The target is a bacterial RidA family protein.

Target sequence: MNFINTVEAPMPEGAYAQATYSNGFVFVSGQLPLTKEGSLVEGVSTQTQQSLINIQAILADKGLSKESVMKVQIFTTDLSAFAEINDVYQTFFGEHTPARAVVEVSALPKGACVEIDAVAVYEDGL

Starting minibinder: RLPRGVVERIEIPLPDDLILVLNRYPSGRTVPWVRRVDDPDDLFAATAELDPDGRVLALRIYR

In silico complex, binder last:
Amino acid sequence: MNFINTVEAPMPEGAYAQATYSNGFVFVSGQLPLTKEGSLVEGVSTQTQQSLINIQAILADKGLSKESVMKVQIFTTDLSAFAEINDVYQTFFGEHTPARAVVEVSALPKGACVEIDAVAVYEDGL
Amino acid sequence: RLPRGVVERIEIPLPDDLILVLNRYPSGRTVPWVRRVDDPDDLFAATAELDPDGRVLALRIYR
């Protein structure tokens, strides 16, 4: 099992990796909307973009792009904001349409309103 | 015409045939993107710092 660790995304605070990869799949840990310096950005739309930026940065460490993403899970503390979350998400992925789940949760770490994880694919020979 | 969920969109020309796209949402937040002049449907995520006059002080584009 292989790991991704890049300074271009927030450093993990705990017993987990930014991502793991093996057998053609990358599993990206849930990204809180922190800058790579560790600051929580404000607002659900800004937070959605920041979590997606972090996923993109983690994948880019191994030469992968947002088009490599096959599955996304979005956790939010406020599903009434779905239209904003969805517009940012669609703007980010453009014509690429990963499988997706969106769920409301009672709380997220650090007071975040959004957390996003992803599964991506790669060809052998990374 | 604005995307669903966006209440205002501002486009600012940048050097090198790029455009800064600022989408404002009902929450009051503005989210920046960058596109090429000749590709209106391919937006890159960005972070931007603007002065009060709307001049771009810092910009990072995520490709």

Every structure and binding effect described here is a computational prediction, not a measurement.

What does Y62I + R63S do to the starting binder? Its Tyr62 rests against the target's Ile53, and its Arg63 backbone hydrogen-bonds to the target's Gln56.

Prediction: The pair is computed to be strongly unfavorable, with no reliable pose. Isoleucine may cover Ile53 less well than a ring does, but either swap could be responsible.

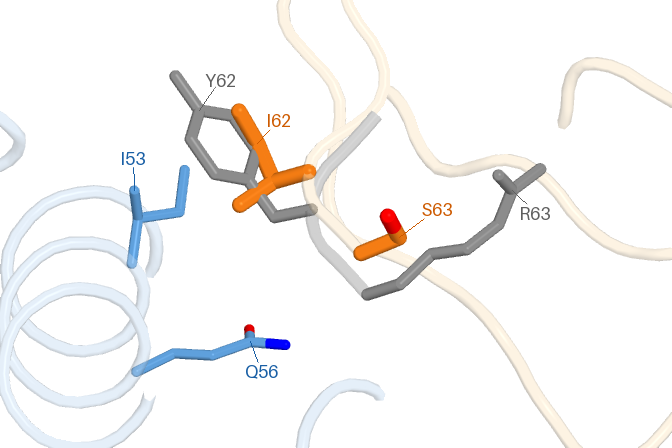
Y62I + R63S near target Ile53 and Gln56, with old side chains gray, new ones orange and target residues blue. Each close-up shows one of several predicted models, with close polar atoms joined by dashes; the text goes by what most predictions agree on, which may be fewer bonds.

How does V21A + N23S + R29S fare? In the binder, Val21 has no lasting contact, Asn23 grazes target Asp87, and Arg29 lies against target Glu42 and Gly43, with a salt bridge and a hydrogen bond to Glu42.

Prediction: The effect is positive, and this becomes the running best. Ala21 and Ser23 make no stable contact, Ser29 brushes target Gly43, Ser45 and Thr46, and binder Val6 now meets Asp87. The salt bridge appears dispensable, though no single swap can be credited.

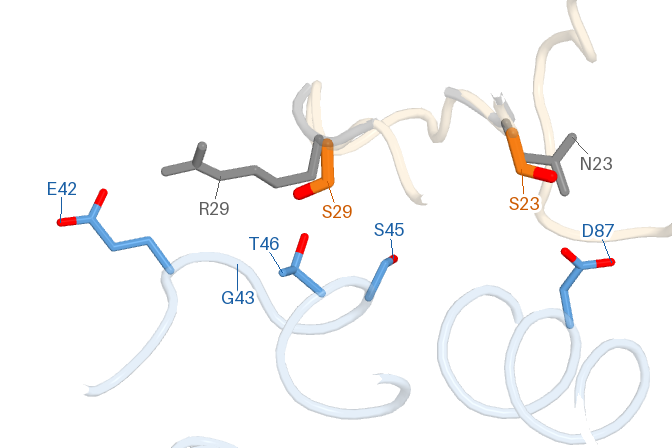
R29S + N23S near target Glu42, Gly43, Ser45, Thr46 and Asp87.

What about S27N + Y62S? Binder Ser27 hydrogen-bonds to target Glu84 through both backbone and side chain, while Tyr62 covers target Ile53.

Prediction: The effect is strongly negative, and no dependable pose emerges. Serine offers Ile53 little nonpolar surface, and asparagine may be too long to reproduce the Glu84 bond.

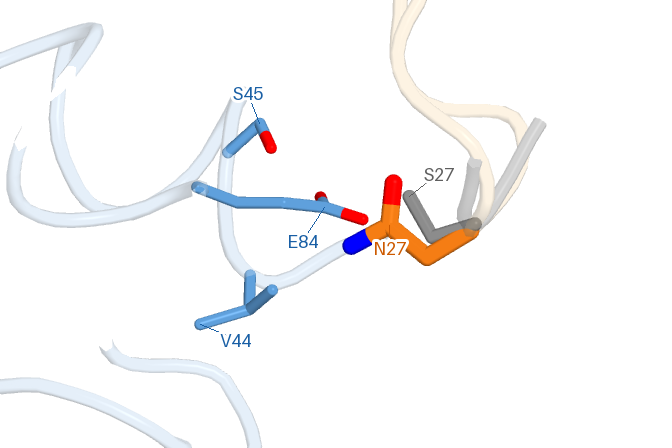
S27N laid onto the earlier pose, near target Val44, Ser45 and Glu84.

What follows from Y25L + P26F + L43I? Binder Tyr25 contacts target Ser45, Glu84, Asp87 and Val88, hydrogen-bonding to Asp87, and Pro26 touches Glu84. Binder Leu43 meets target Thr91, its backbone bonding to Lys66.

Prediction: These swaps are computed to be highly unfavorable, leaving the pose uncertain. Losing tyrosine's ring and hydroxyl, or proline's loop rigidity, could contribute.

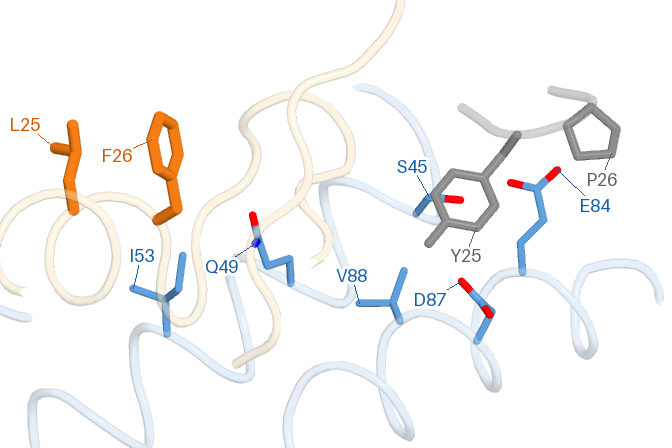
Y25L + P26F laid onto the earlier pose, near target Ser45, Glu84, Asp87 and Val88.

How does the binder respond to A45I + R60I + R63H? Its Ala45 nestles against target Gln49, Ile53 and Phe92. Its Arg60 forms a salt bridge with target Glu8, near the like-charged Lys36, and its Arg63 grazes target Gln56.

Prediction: The effect is sharply negative, with no trustworthy pose. Isoleucine may crowd alanine's niche, and at position 60 it cannot pair with Glu8.

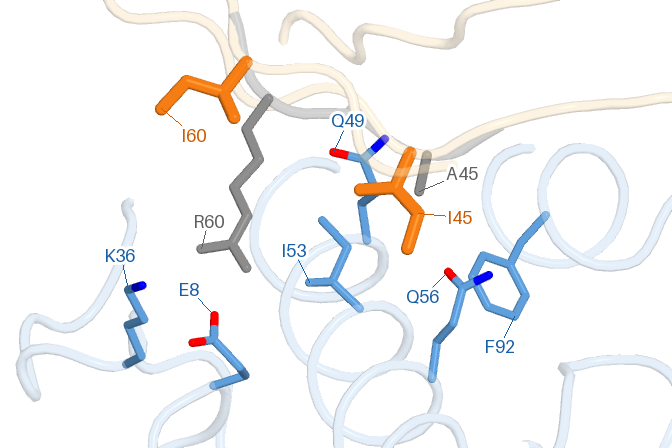
A45I + R60I laid onto the earlier pose, near target Glu8, Lys36, Gln49, Ile53 and Phe92.

What does R9K + V56I do? Binder Arg9 lightly touches target Asp87 and Thr91, and binder Val56 has no lasting contact.

Prediction: The effect is essentially neutral, and the running best stays. Neither new residue holds a contact, as might be expected of conservative swaps outside the main interface.

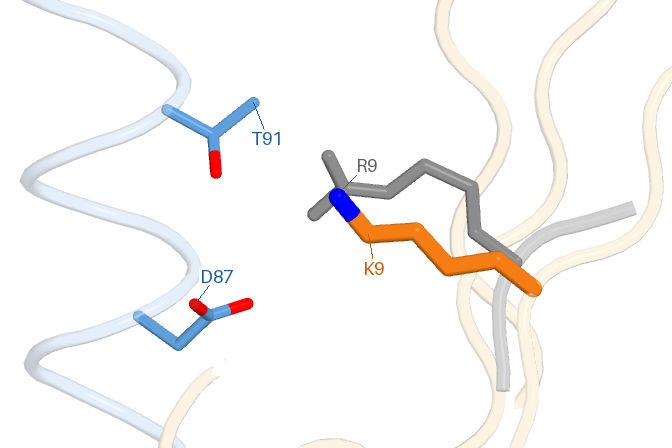
R9K near target Asp87 and Thr91.

What happens with S27N + A46V + R60E? Binder Ser27 bonds to target Glu84, Ala46 skims target Gln49 and Ile53, and Arg60 pairs with target Glu8.

Prediction: This round is computed to be unfavorable. In a different pose, the Val46 backbone bonds to target Thr46 and Gln49, Asn27 only grazes target Asp87, and Glu60 has no stable partner. The new bonds probably cannot offset those lost, and glutamate would repel Glu8.

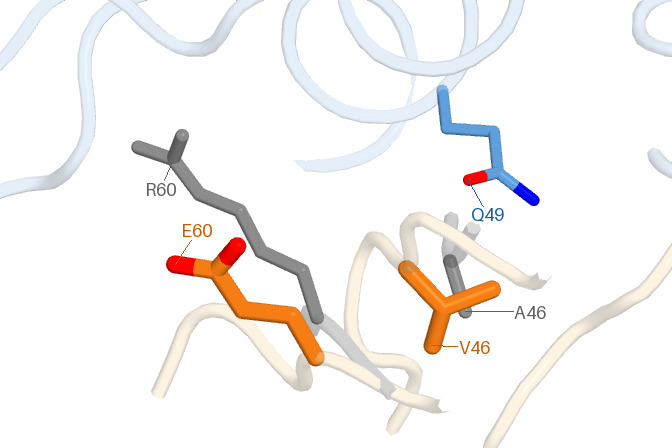
A46V + R60E with the old binder laid onto the new pose, showing target Gln49.

How does V6F + L43I + Y62L compare? Binder Val6, Leu43 and Tyr62 touch target Asp87, Thr91 and Ile53 respectively, and the Leu43 backbone bonds to target Lys66.

Prediction: The effect is strongly negative. Phe6 and Leu62 keep their partners, and Ile43 keeps the backbone bond but loses Thr91. Branching nearer the backbone may shorten its reach, though that alone hardly explains so large a drop.

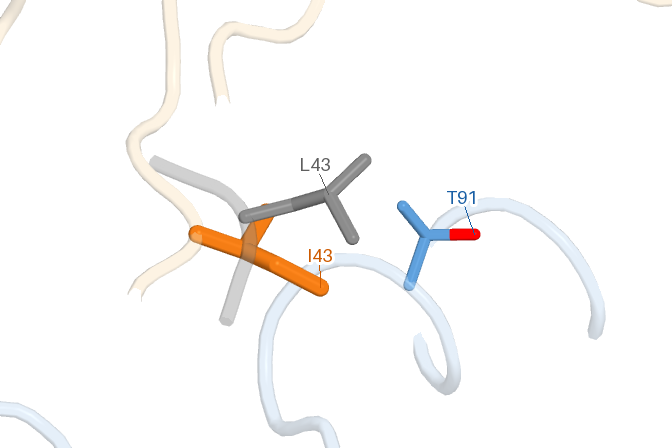
L43I near target Thr91.

What comes of S27Y + V31Y + P32G? Binder Ser27 bonds to target Glu84, Val31 sits against target Ser45 and Gln49, and the Pro32 backbone bonds to Gln49.

Prediction: The combination is computed to be very unfavorable, and no convincing pose is found. Two tyrosines may overfill tight spaces, while glycine may loosen the strand.

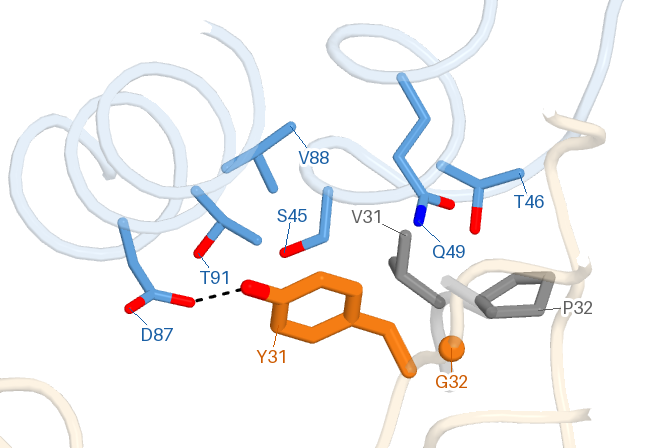
V31Y + P32G laid onto the earlier pose, near target Ser45, Thr46 and Gln49.

What is the effect of W33R + T47L? Binder Trp33 lies against target Gln49, Val88, Thr91 and Phe92, and binder Thr47 brushes target Gln50 and Ile53.

Prediction: It is strongly negative. Arg33 retains only Thr91, while Leu47 reaches Ile53. Binder Ser29, Thr30 and Ala46 gain contacts, but Val6 loses target Asp87 and Leu43 loses target Lys66. A flexible, charged chain probably replaces the indole poorly on this largely nonpolar patch.

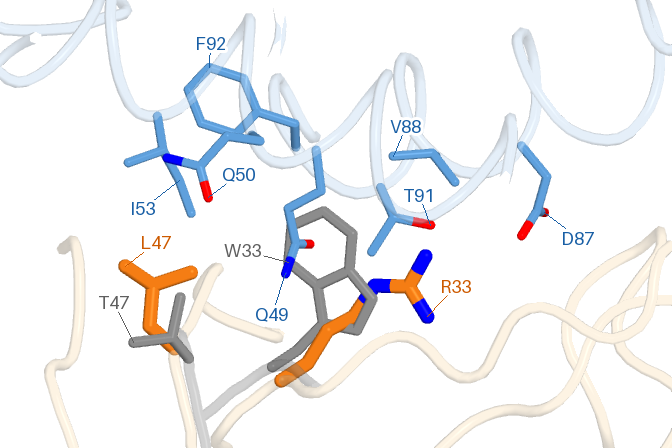
W33R + T47L near target Gln49, Ile53, Val88, Thr91 and Phe92.

Where does Y25Q + R60K lead? Binder Tyr25 spans target Ser45, Glu84, Asp87 and Val88, and Arg60 pairs with target Glu8.

Prediction: The swaps are computed to be strongly unfavorable. Lys60 preserves the salt bridge, but Gln25 keeps only Ser45 and Glu84, and binder Val6 loses Asp87. The missing aromatic ring is the likelier cause.

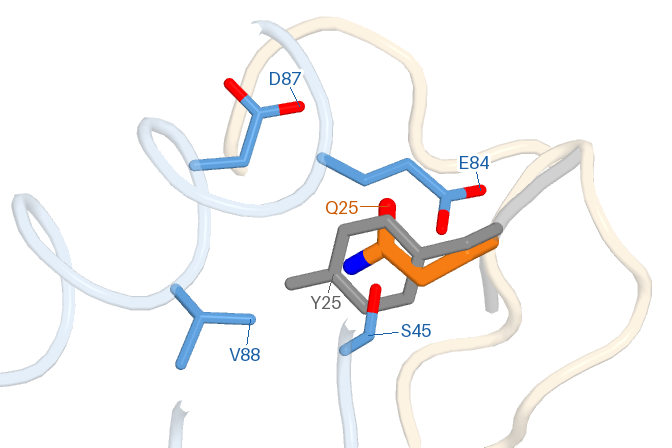
Y25Q near target Ser45, Glu84, Asp87 and Val88.

What about V6H + Y25M + S29P? Binder Val6 and Tyr25 both touch target Asp87, Tyr25 also reaching Ser45, Glu84 and Val88. Binder Ser29 skims target Gly43, Ser45 and Thr46.

Prediction: A large negative effect results. The pose changes, with Met25 against target Gln90, Pro29 grazing Asp87, and His6 lacking a stable contact. Methionine may not anchor like a ring, and proline may distort the strand.

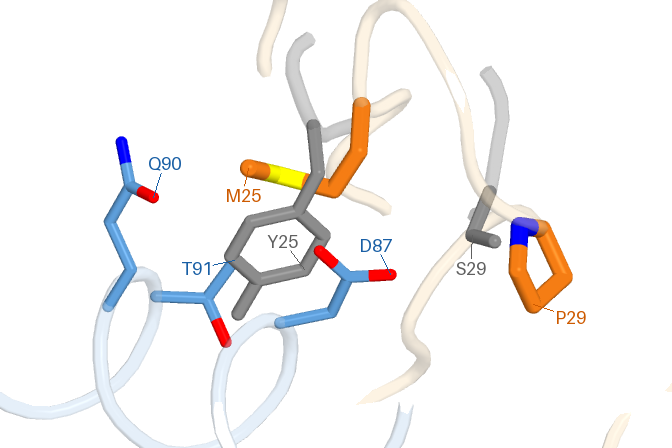
Y25M + S29P with the old binder laid onto the new pose, near target Asp87, Gln90 and Thr91.

How does V6N + W33N + Y62W fare? Binder Val6 touches target Asp87, Trp33 covers the target patch around Val88 and Phe92, and Tyr62 meets target Ile53.

Prediction: The set is computed to be highly unfavorable, without a reliable pose. Small, polar asparagine probably leaves Trp33's patch uncovered, so Trp62 cannot be judged separately.

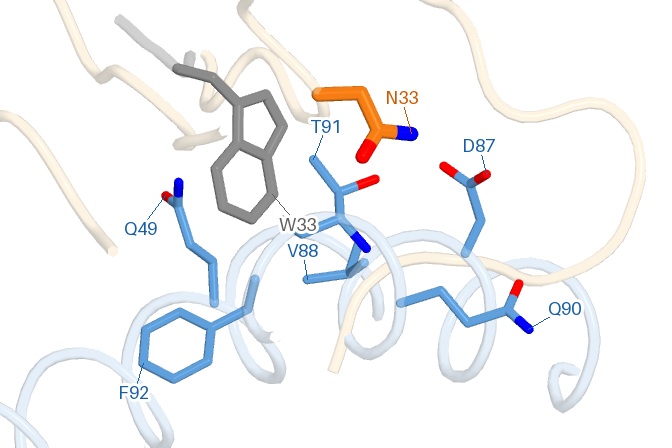
W33N laid onto the earlier pose, near target Gln49, Val88, Thr91 and Phe92.

What does R9A + D42N do? Binder Arg9 grazes target Asp87 and Thr91, and binder Asp42 has no lasting contact.

Prediction: The effect is positive, making this the running best. Neither new residue holds a contact, but binder Arg4 now lies against target Asp87 and Gln90, hydrogen-bonding to Gln90, while Val6 and Tyr25 let go of Asp87. The gain may be indirect, through the repositioned Arg4, and neither swap is isolated.

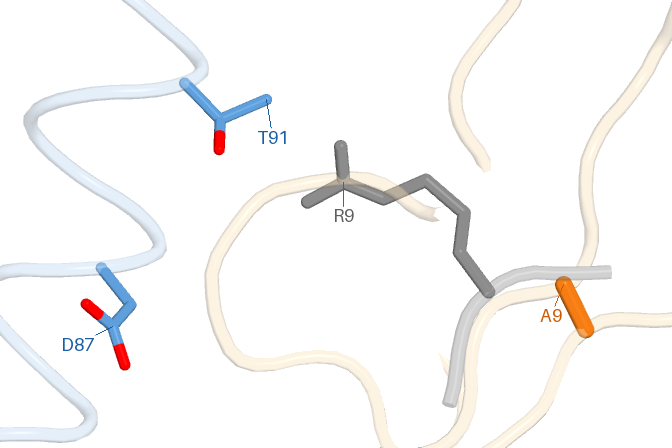
R9A near target Asp87 and Thr91.

What follows from L43T + R60H + Y62V? Binder Leu43, Arg60 and Tyr62 engage target Thr91, Glu8 and Ile53 respectively.

Prediction: The effect is strongly negative. The pose shifts: Thr43 grazes target Gln56, His60 grazes Glu37, and Val62 meets Glu8 and Ala57. Binder Arg4 trades Asp87 for bonds to target Thr91 and Gly94, and Tyr25 loses target Ser45 and Glu84. Shortening three contacting side chains probably lets the binder slide.

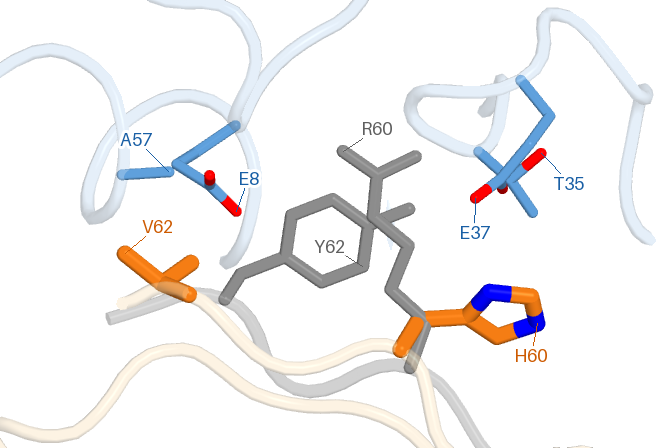
Y62V + R60H with the old binder laid onto the new pose, near target Glu8, Glu37 and Ala57.

How does S29I + R60N compare? Binder Ser29 skims the target from Glu42 to Thr46, and Arg60 pairs with target Glu8.

Prediction: The pair is computed to be strongly unfavorable. Ile29 settles on target Gly43, but neutral Asn60 has no stable partner. Binder Tyr25 regains target Asp87 and Pro26 regains Glu84, while Arg4 loses Asp87 and Gln90. Losing the salt bridge and Arg4's hold plausibly outweighs the gains.

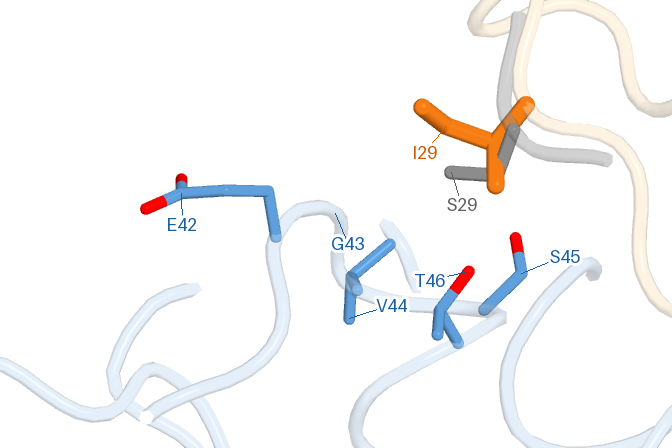
S29I near target Glu42, Gly43, Val44, Ser45 and Thr46.

The best design overall carries V21A + N23S + R29S and R9A + D42N. It is predicted to be far better than the start, with a confidently modelled interface.

Final sequence: RLPRGVVEAIEIPLPDDLILALSRYPSGSTVPWVRRVDDPDNLFAATAELDPDGRVLALRIYR

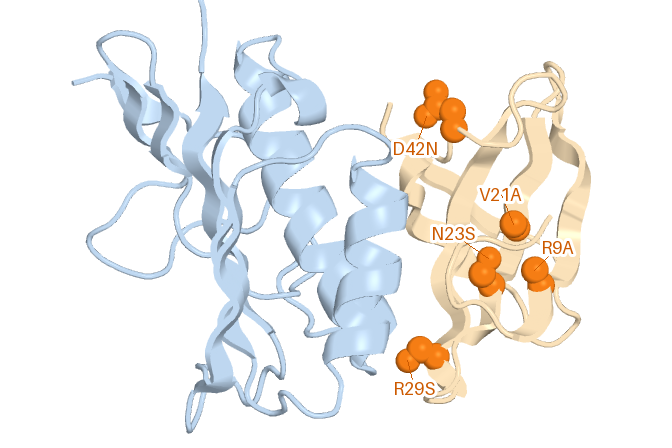
The final complex, with the target pale blue, the binder pale orange and side chains that differ from the start as orange spheres.

The predictions favor a binder that covers the target's helical face with aromatic rings: Tyr25 on Ser45, Glu84 and Val88, Trp33 on Gln49, Val88, Thr91 and Phe92, and Tyr62 on Ile53. Between them, they favor compact Val31, Pro32 and Ala45 around target Gln49, and Leu43 against target Thr91. The preferred polar links are binder Ser27 to target Glu84, Arg60 to Glu8, and Arg4 to Asp87 and Gln90, where it forms a salt bridge and a hydrogen bond. Small side chains are tolerated at binder positions 9, 21, 23 and 29.

Since swaps always came in groups, each preference is an inference. The predictions argue against shrinking the aromatics, enlarging residues in snug sites and removing the positive charge that faces Glu8.